# Minibinder mutations at the interface with DNA-binding protein HU

Target, DNA-binding protein HU: MNKGDLIENVAKNAALSKTKAALAVNEVFDSISSSLKKGKNVSLVGFGTFSVTKRKARNGRNPQTGETIKIKAAKTPKFKAGKGLKEAVSGK

Starting binder: MTQEEMFERAAEAERLISRLAESGRASTMTLVLADAARELFLMSARNPGEVDPDDLEEQFEDFRELFQ

Folding the sequences together gives this model.
């Protein structure tokens, strides 16, 4: 299933045009992405939580050369599955 | 994890979600939200300097374990 197939499913199940369904699906992702960019979690009961792991800038070492390398501060997106998603995936 | 590996992980996530959809057990909303997680992996692959690759690999392993 690609994103286009998913949009068609939304259009069918919510009785929307494909254009409206595409706007809705894209807005779900854009809203989540925007919240994470601000450092805010997105908690969806029964599905899971989207969050961000923040790391400070740090020095590391290249193990092959021994050179000190600078690792930038980073904000890595994170998703933790909730019970509803786990049950859907596992088939119970 | 390299940028190429990050793109490969996003592709694997799409295949896992496709199998979930084929099972008939997931609601449309569940599939939309699972696809949002896949898009986060893809966004990270496009901007590898903005993420910690070790954190991203751990996150993908947690995602894949859902399908175990």

Every structure and binding outcome described here comes from computation, not experiment.

## Helix 1 and the loop before helix 3

Problem: The starting binder is the first reference. Its loop residue Asp52 forms salt bridges with target Arg55 and Arg58 and a backbone hydrogen bond to Thr76. Could p.Asp52Glu boost predicted affinity?

Solution: No, it likely reduces binding, and the model cannot place the variant reliably. The charge is conserved, so the extra methylene may misalign the carboxylate with the arginines.

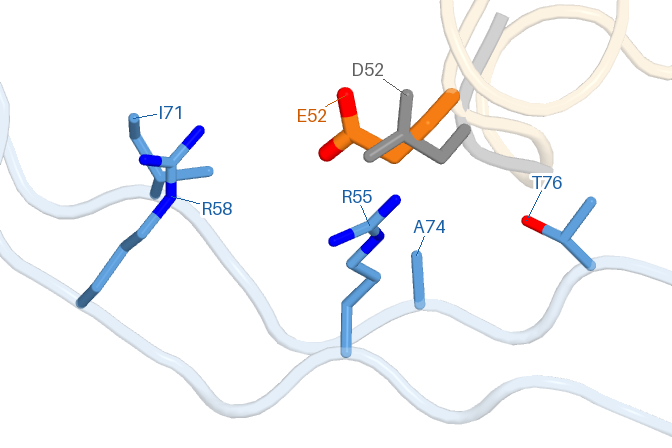
The p.Asp52Glu site near target Arg55, Arg58 and Thr76, with the old side chain gray, the new one orange and target residues blue. In every panel, a dashed line is a polar contact in that particular model; the text goes by what most predictions agree on, which may be fewer bonds.

Problem: Binder Glu14, in helix 1, only grazes target Met1 and Asn2. Does p.Glu14Thr leave predicted binding intact?

Solution: No, it severely impairs modelled binding, and no trustworthy complex emerges. Such light contacts hardly explain this, though threonine's poor helix-forming tendency may contribute.

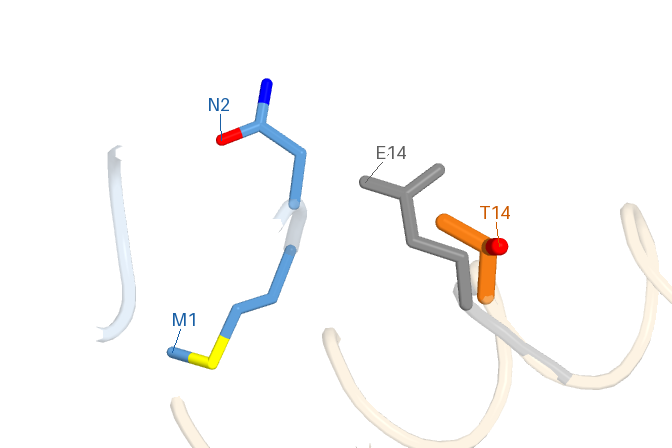
The p.Glu14Thr site beside target Met1 and Asn2.

## The nonpolar face of helix 2

Problem: Binder Leu31 brushes target Leu6, while binder Val32 rests against target Leu6 and Val28. Does p.Leu31Val + p.Val32Ile leave predicted binding unchanged?

Solution: No, computed binding drops sharply, and the binder's placement becomes uncertain. Isoleucine may crowd the site or valine may weaken the helix; this trial cannot separate them.

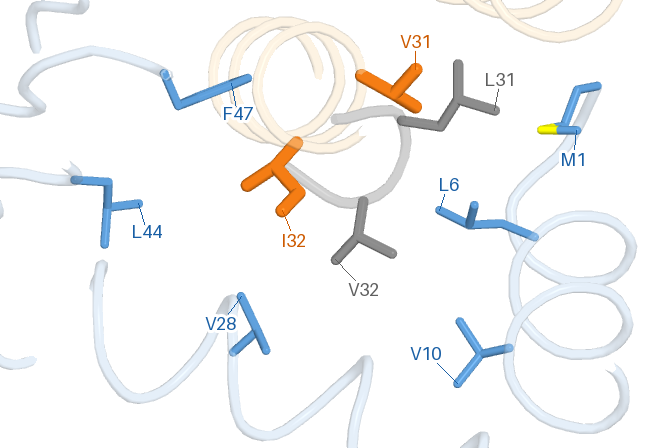
The p.Leu31Val + p.Val32Ile variant laid onto the reference pose, near target Met1, Leu6 and Val28.

Problem: Binder Ala34 makes only faint contact with target Phe47. Could p.Ala34Leu strengthen predicted binding?

Solution: Yes, binding is predicted to improve, and this variant becomes the reference. Leu34 only skims target Leu85, so direct contacts explain little; it may help cover the nearby nonpolar surface.

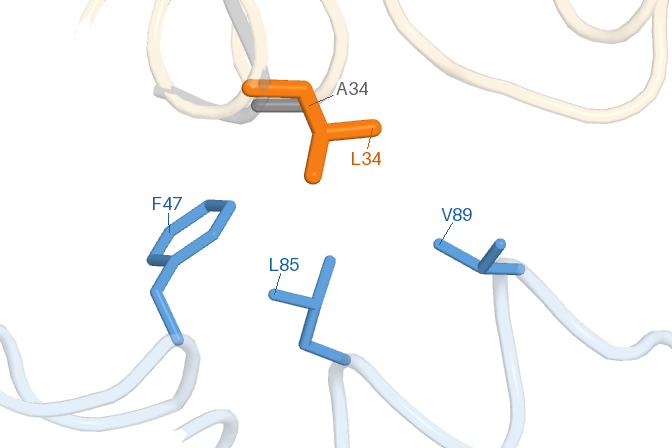
The p.Ala34Leu site with target Phe47, Leu85 and Val89.

Problem: Binder Leu40 nestles among target Phe29, Leu36, Phe50 and Pro77. Does p.Leu40Thr preserve modelled binding?

Solution: No, predicted binding suffers badly, with no dependable bound structure. A hydroxyl group is probably costly to bury among these hydrophobic side chains.

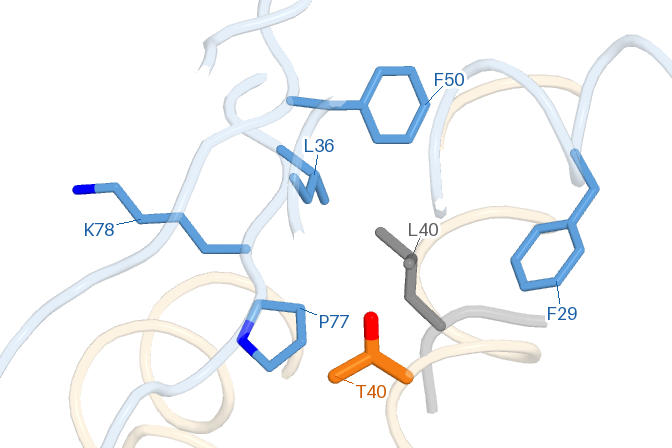
The p.Leu40Thr variant laid onto the reference pose, among target Phe29, Leu36, Phe50 and Pro77.

Problem: Binder Ala36 lightly touches target Phe29, Ile32 and Phe50. Does p.Ala36Leu leave computed binding unchanged?

Solution: No, predicted binding falls steeply. Leu36 packs against all three, and binder Glu14 gains contact with target Met1. However, binder Val32 loses target Val28, binder Leu40 loses target Phe29, and binder Glu39 loses its salt bridge to target Lys3. The added bulk probably props neighboring residues away from their partners.

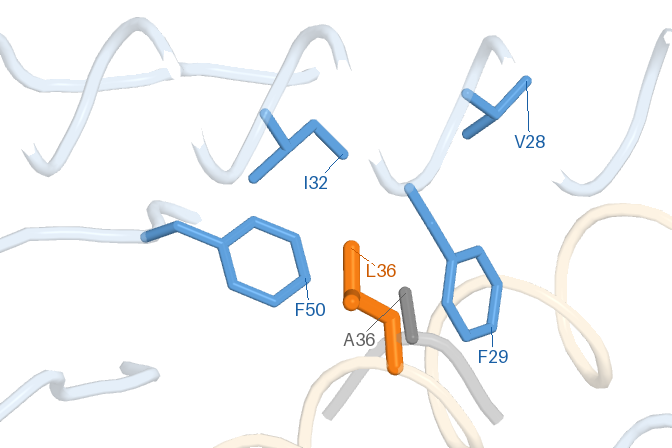
The p.Ala36Leu site facing target Phe29, Ile32 and Phe50.

## Contacts along helices 2 and 3

Problem: Binder Glu39 forms a salt bridge with target Lys3 and lies against Phe29. Binder Phe67, in helix 3, rests on target Val89. Could p.Glu39Asp + p.Phe67Leu raise predicted affinity?

Solution: No, binding is expected to weaken greatly, and the model settles on no reliable arrangement. Either smaller side chain may fall short of its partners, but neither mutation is tested alone.

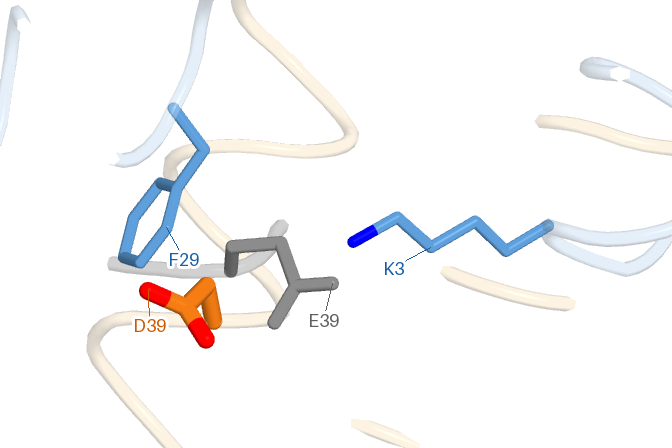
The p.Glu39Asp site, with the variant laid onto the reference pose, beside target Lys3 and Phe29.

Problem: Binder Thr30, early in helix 2, just reaches target Phe47 and Leu85. Does p.Thr30Leu leave predicted binding intact?

Solution: No, it impairs modelled binding. Leu30 packs more fully against both residues, so the contacts do not explain the loss.

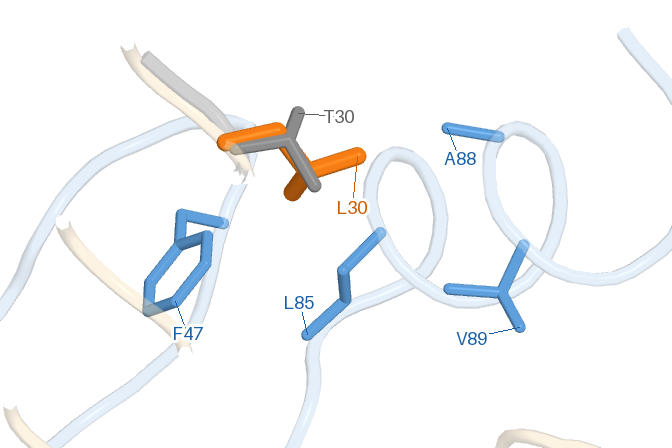
The p.Thr30Leu site with target Phe47 and Leu85.

Problem: Binder Leu66, in helix 3, lies against target Ala81, Lys86 and Val89. Does p.Leu66Phe leave modelled binding unchanged?

Solution: No, predicted binding goes down. Phe66 keeps target Ala81 and Lys86 but trades Val89 for Leu85. Binder Thr30 also gains target Leu85, while binder Phe67 loses target Val89. The rigid ring may displace the end of helix 3.

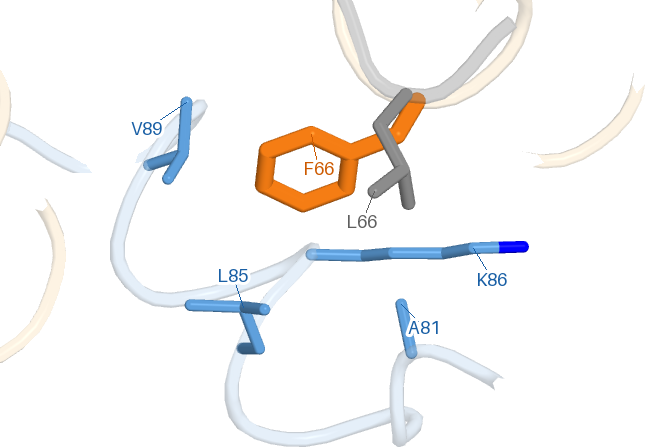
The p.Leu66Phe site among target Ala81, Leu85, Lys86 and Val89.

Problem: Binder Asp35, in helix 2, touches target Leu6, and binder Gln59, in helix 3, leans on target Lys78. Could p.Asp35Met + p.Gln59Asn boost predicted affinity?

Solution: Yes, computed binding improves greatly, and both mutations join Leu34 in the reference. Met35 packs against target Asn2 and Leu6, while Asn59 keeps target Lys78 and hydrogen-bonds to the backbone of Pro77. Methionine plausibly suits a leucine neighbor better than a carboxylate does, and the shorter amide may fit the backbone well, but neither mutation can be credited alone.

Elsewhere, binder Glu14 and Ala36 gain target Met1 and Phe29, respectively. Binder Leu40 and Leu56 lose target Phe29 and Thr76, respectively, and binder Glu39 gives up its salt bridge to target Lys3, which therefore seems dispensable here.

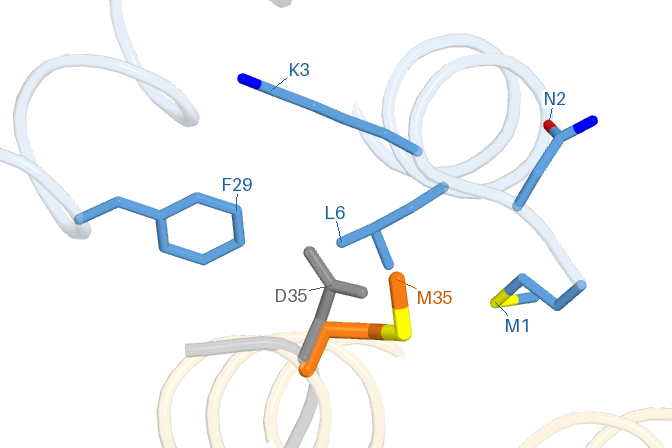
The p.Asp35Met site near target Met1, Asn2 and Leu6.

## Around target Pro77 and Met1

Problem: Binder Ser44, late in helix 2, grazes target Pro77. Does p.Ser44Leu keep predicted binding intact?

Solution: No, modelled binding is much weaker. Leu44 presses on target Pro77, and binder Asp52 loses its backbone hydrogen bond to target Thr76. The larger side chain may wedge the binder's loop away from this strand.

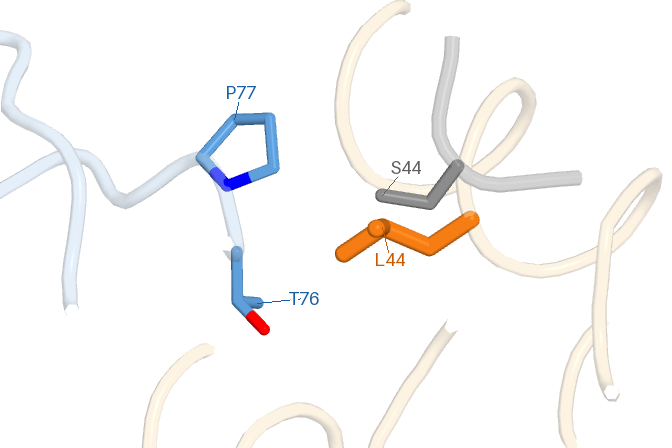
The p.Ser44Leu site beside target Thr76 and Pro77.

Problem: The neighboring binder residue, Met43, rests on target Pro77. Does p.Met43Tyr leave computed binding unchanged?

Solution: Yes, predicted binding is about the same, and the reference keeps Met43. Tyr43 only brushes target Pro77, and binder Leu40 loses target Leu36, suggesting that neither contact is decisive.

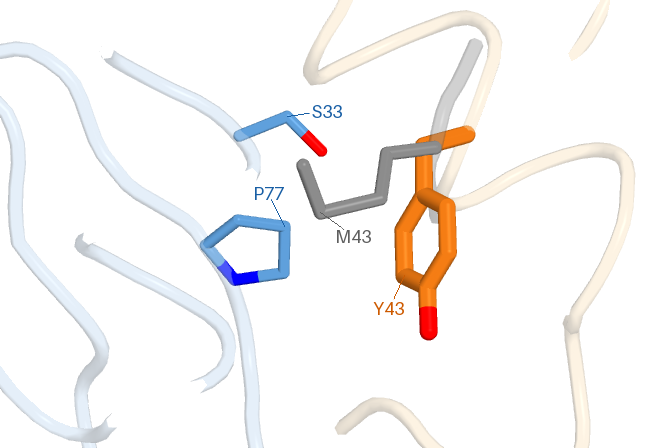
The p.Met43Tyr site with target Ser33 and Pro77.

Problem: In the current reference, binder Leu31 sits against target Met1. Could p.Leu31Ile increase predicted affinity?

Solution: No, binding is expected to stay level, and the mutation is not kept. Ile31 reaches target Met1 and Leu6, and binder Leu56 regains target Thr76, while binder Glu14 loses its packing against target Asn2. These small shifts may cancel.

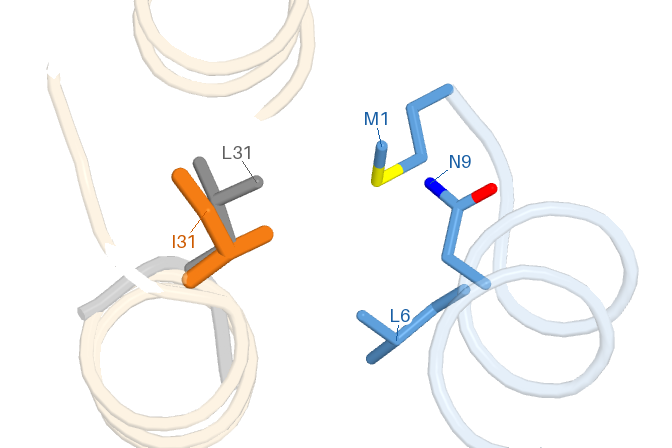
The p.Leu31Ile site near target Met1, Leu6 and Asn9.

Problem: Binder Ser18, in helix 1, touches target Met1 and hydrogen-bonds to its backbone. Does p.Ser18Glu leave modelled binding intact?

Solution: Yes, predicted binding is essentially untouched, and the reference stands. Glu18 keeps both interactions. It also brings a negative charge near target Asp5, apparently at little net cost.

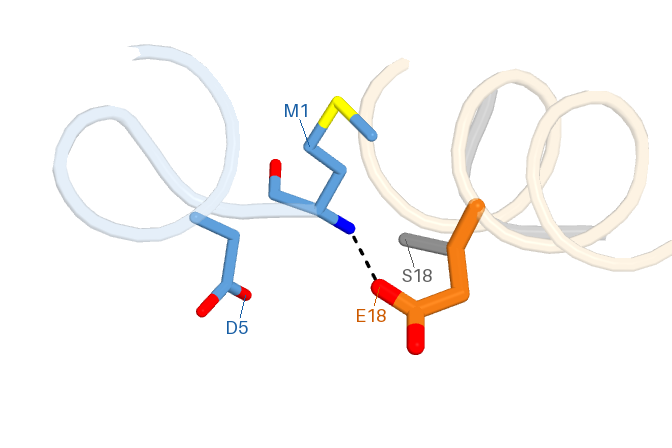
The p.Ser18Glu site beside target Met1 and Asp5.

## Helix 2 and the target's phenylalanines

Problem: Binder Leu33 contacts Leu44 and Phe47 on the target's strands. Does p.Leu33Thr leave predicted binding unchanged?

Solution: No, computed binding goes up, and Thr33 enters the reference. It gives up target Leu44 but packs against Phe47, Phe50 and Phe79, while binder Met35 gains target Met1. The shorter side chain may let the helix settle more snugly against the aromatic rings.

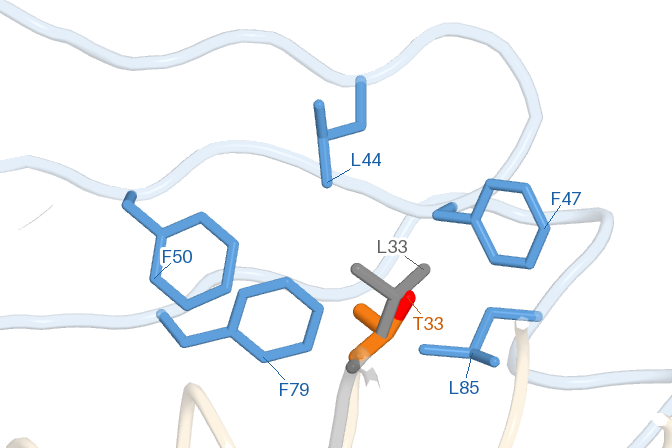
The p.Leu33Thr site among target Leu44, Phe47, Phe50 and Phe79.

Problem: Binder Leu40 now touches target Leu36, Phe50, Pro77, Lys78 and Phe79. Could p.Leu40Val boost modelled affinity?

Solution: No, predicted binding stays level, so Leu40 remains. Val40 retains only target Phe50 and Pro77, but binder Arg25 gains a hydrogen bond to the backbone of target Val89, and binder Met43 meets target Lys37. Valine resembles threonine in shape, so the earlier loss with threonine probably reflects polarity more than size, although the references differ.

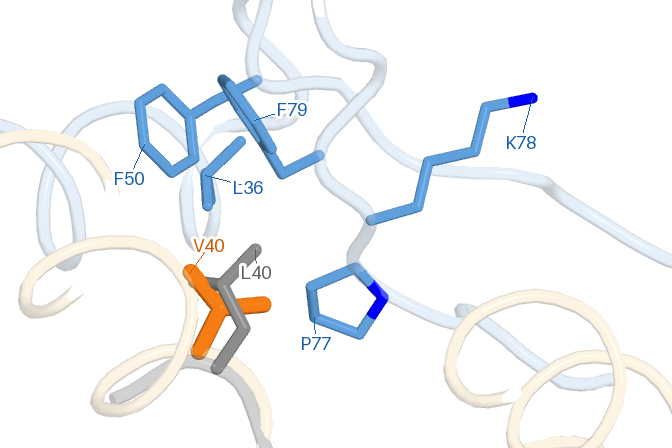
The p.Leu40Val site with target Leu36, Phe50, Pro77 and Phe79.

Problem: Binder Ala36 now fits against target Phe29 and Phe50. Does p.Ala36Val leave computed binding intact?

Solution: No, predicted binding is severely impaired, and the complex cannot be modelled with confidence. Together with the leucine trial, this suggests room for little more than a methyl group.

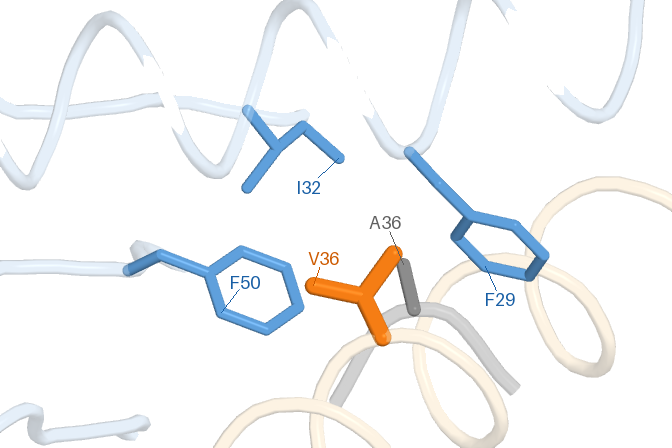
The p.Ala36Val site facing target Phe29, Ile32 and Phe50.

## The whole interface

The best design carries p.Leu33Thr + p.Ala34Leu + p.Asp35Met + p.Gln59Asn and is predicted to bind far better than the starting binder.

Final binder: MTQEEMFERAAEAERLISRLAESGRASTMTLVTLMAARELFLMSARNPGEVDPDDLEENFEDFRELFQ

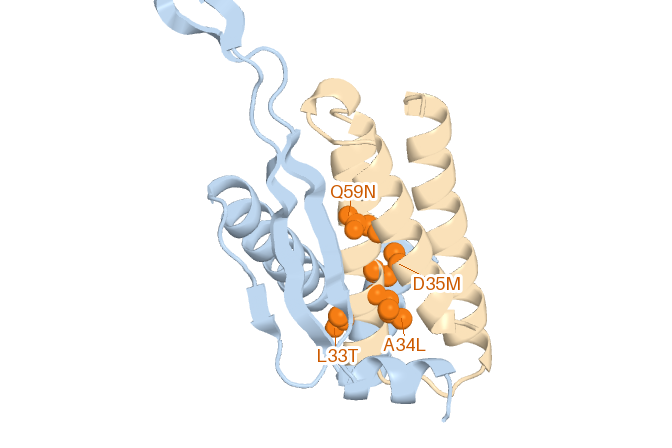
The final complex, with the target pale blue, the binder pale orange and side chains that differ from the start as orange spheres.

The predictions favor a binder whose helix 2 fits closely against target Phe29, Phe47, Phe50 and Phe79. On the binder, that means compact threonine at 33, tiny alanine at 36 and a nonpolar leucine or valine at 40. Leucine is preferred to alanine at 34, where it meets target Val89 in the final model.

They also favor binder Met35 and Asn59, tested only together, facing the target's N-terminus and Pro77 backbone, respectively. Binder Glu14 by target Met1 and Asn2, binder Asp52 by target Thr76, and binder Leu66 by target Ala81 and Lys86 each outperform the replacement tried. Binder positions 18, 31 and 43 tolerate glutamate, isoleucine and tyrosine, respectively.

The predictions disfavor added bulk at binder positions 30, 36, 44 and 66, threonine at 14 or 40, and the conservative-looking pairs tried at 31 with 32 and 39 with 67. Extra contacts from a larger side chain are no guarantee of better predicted binding, particularly when they cost other residues their partners.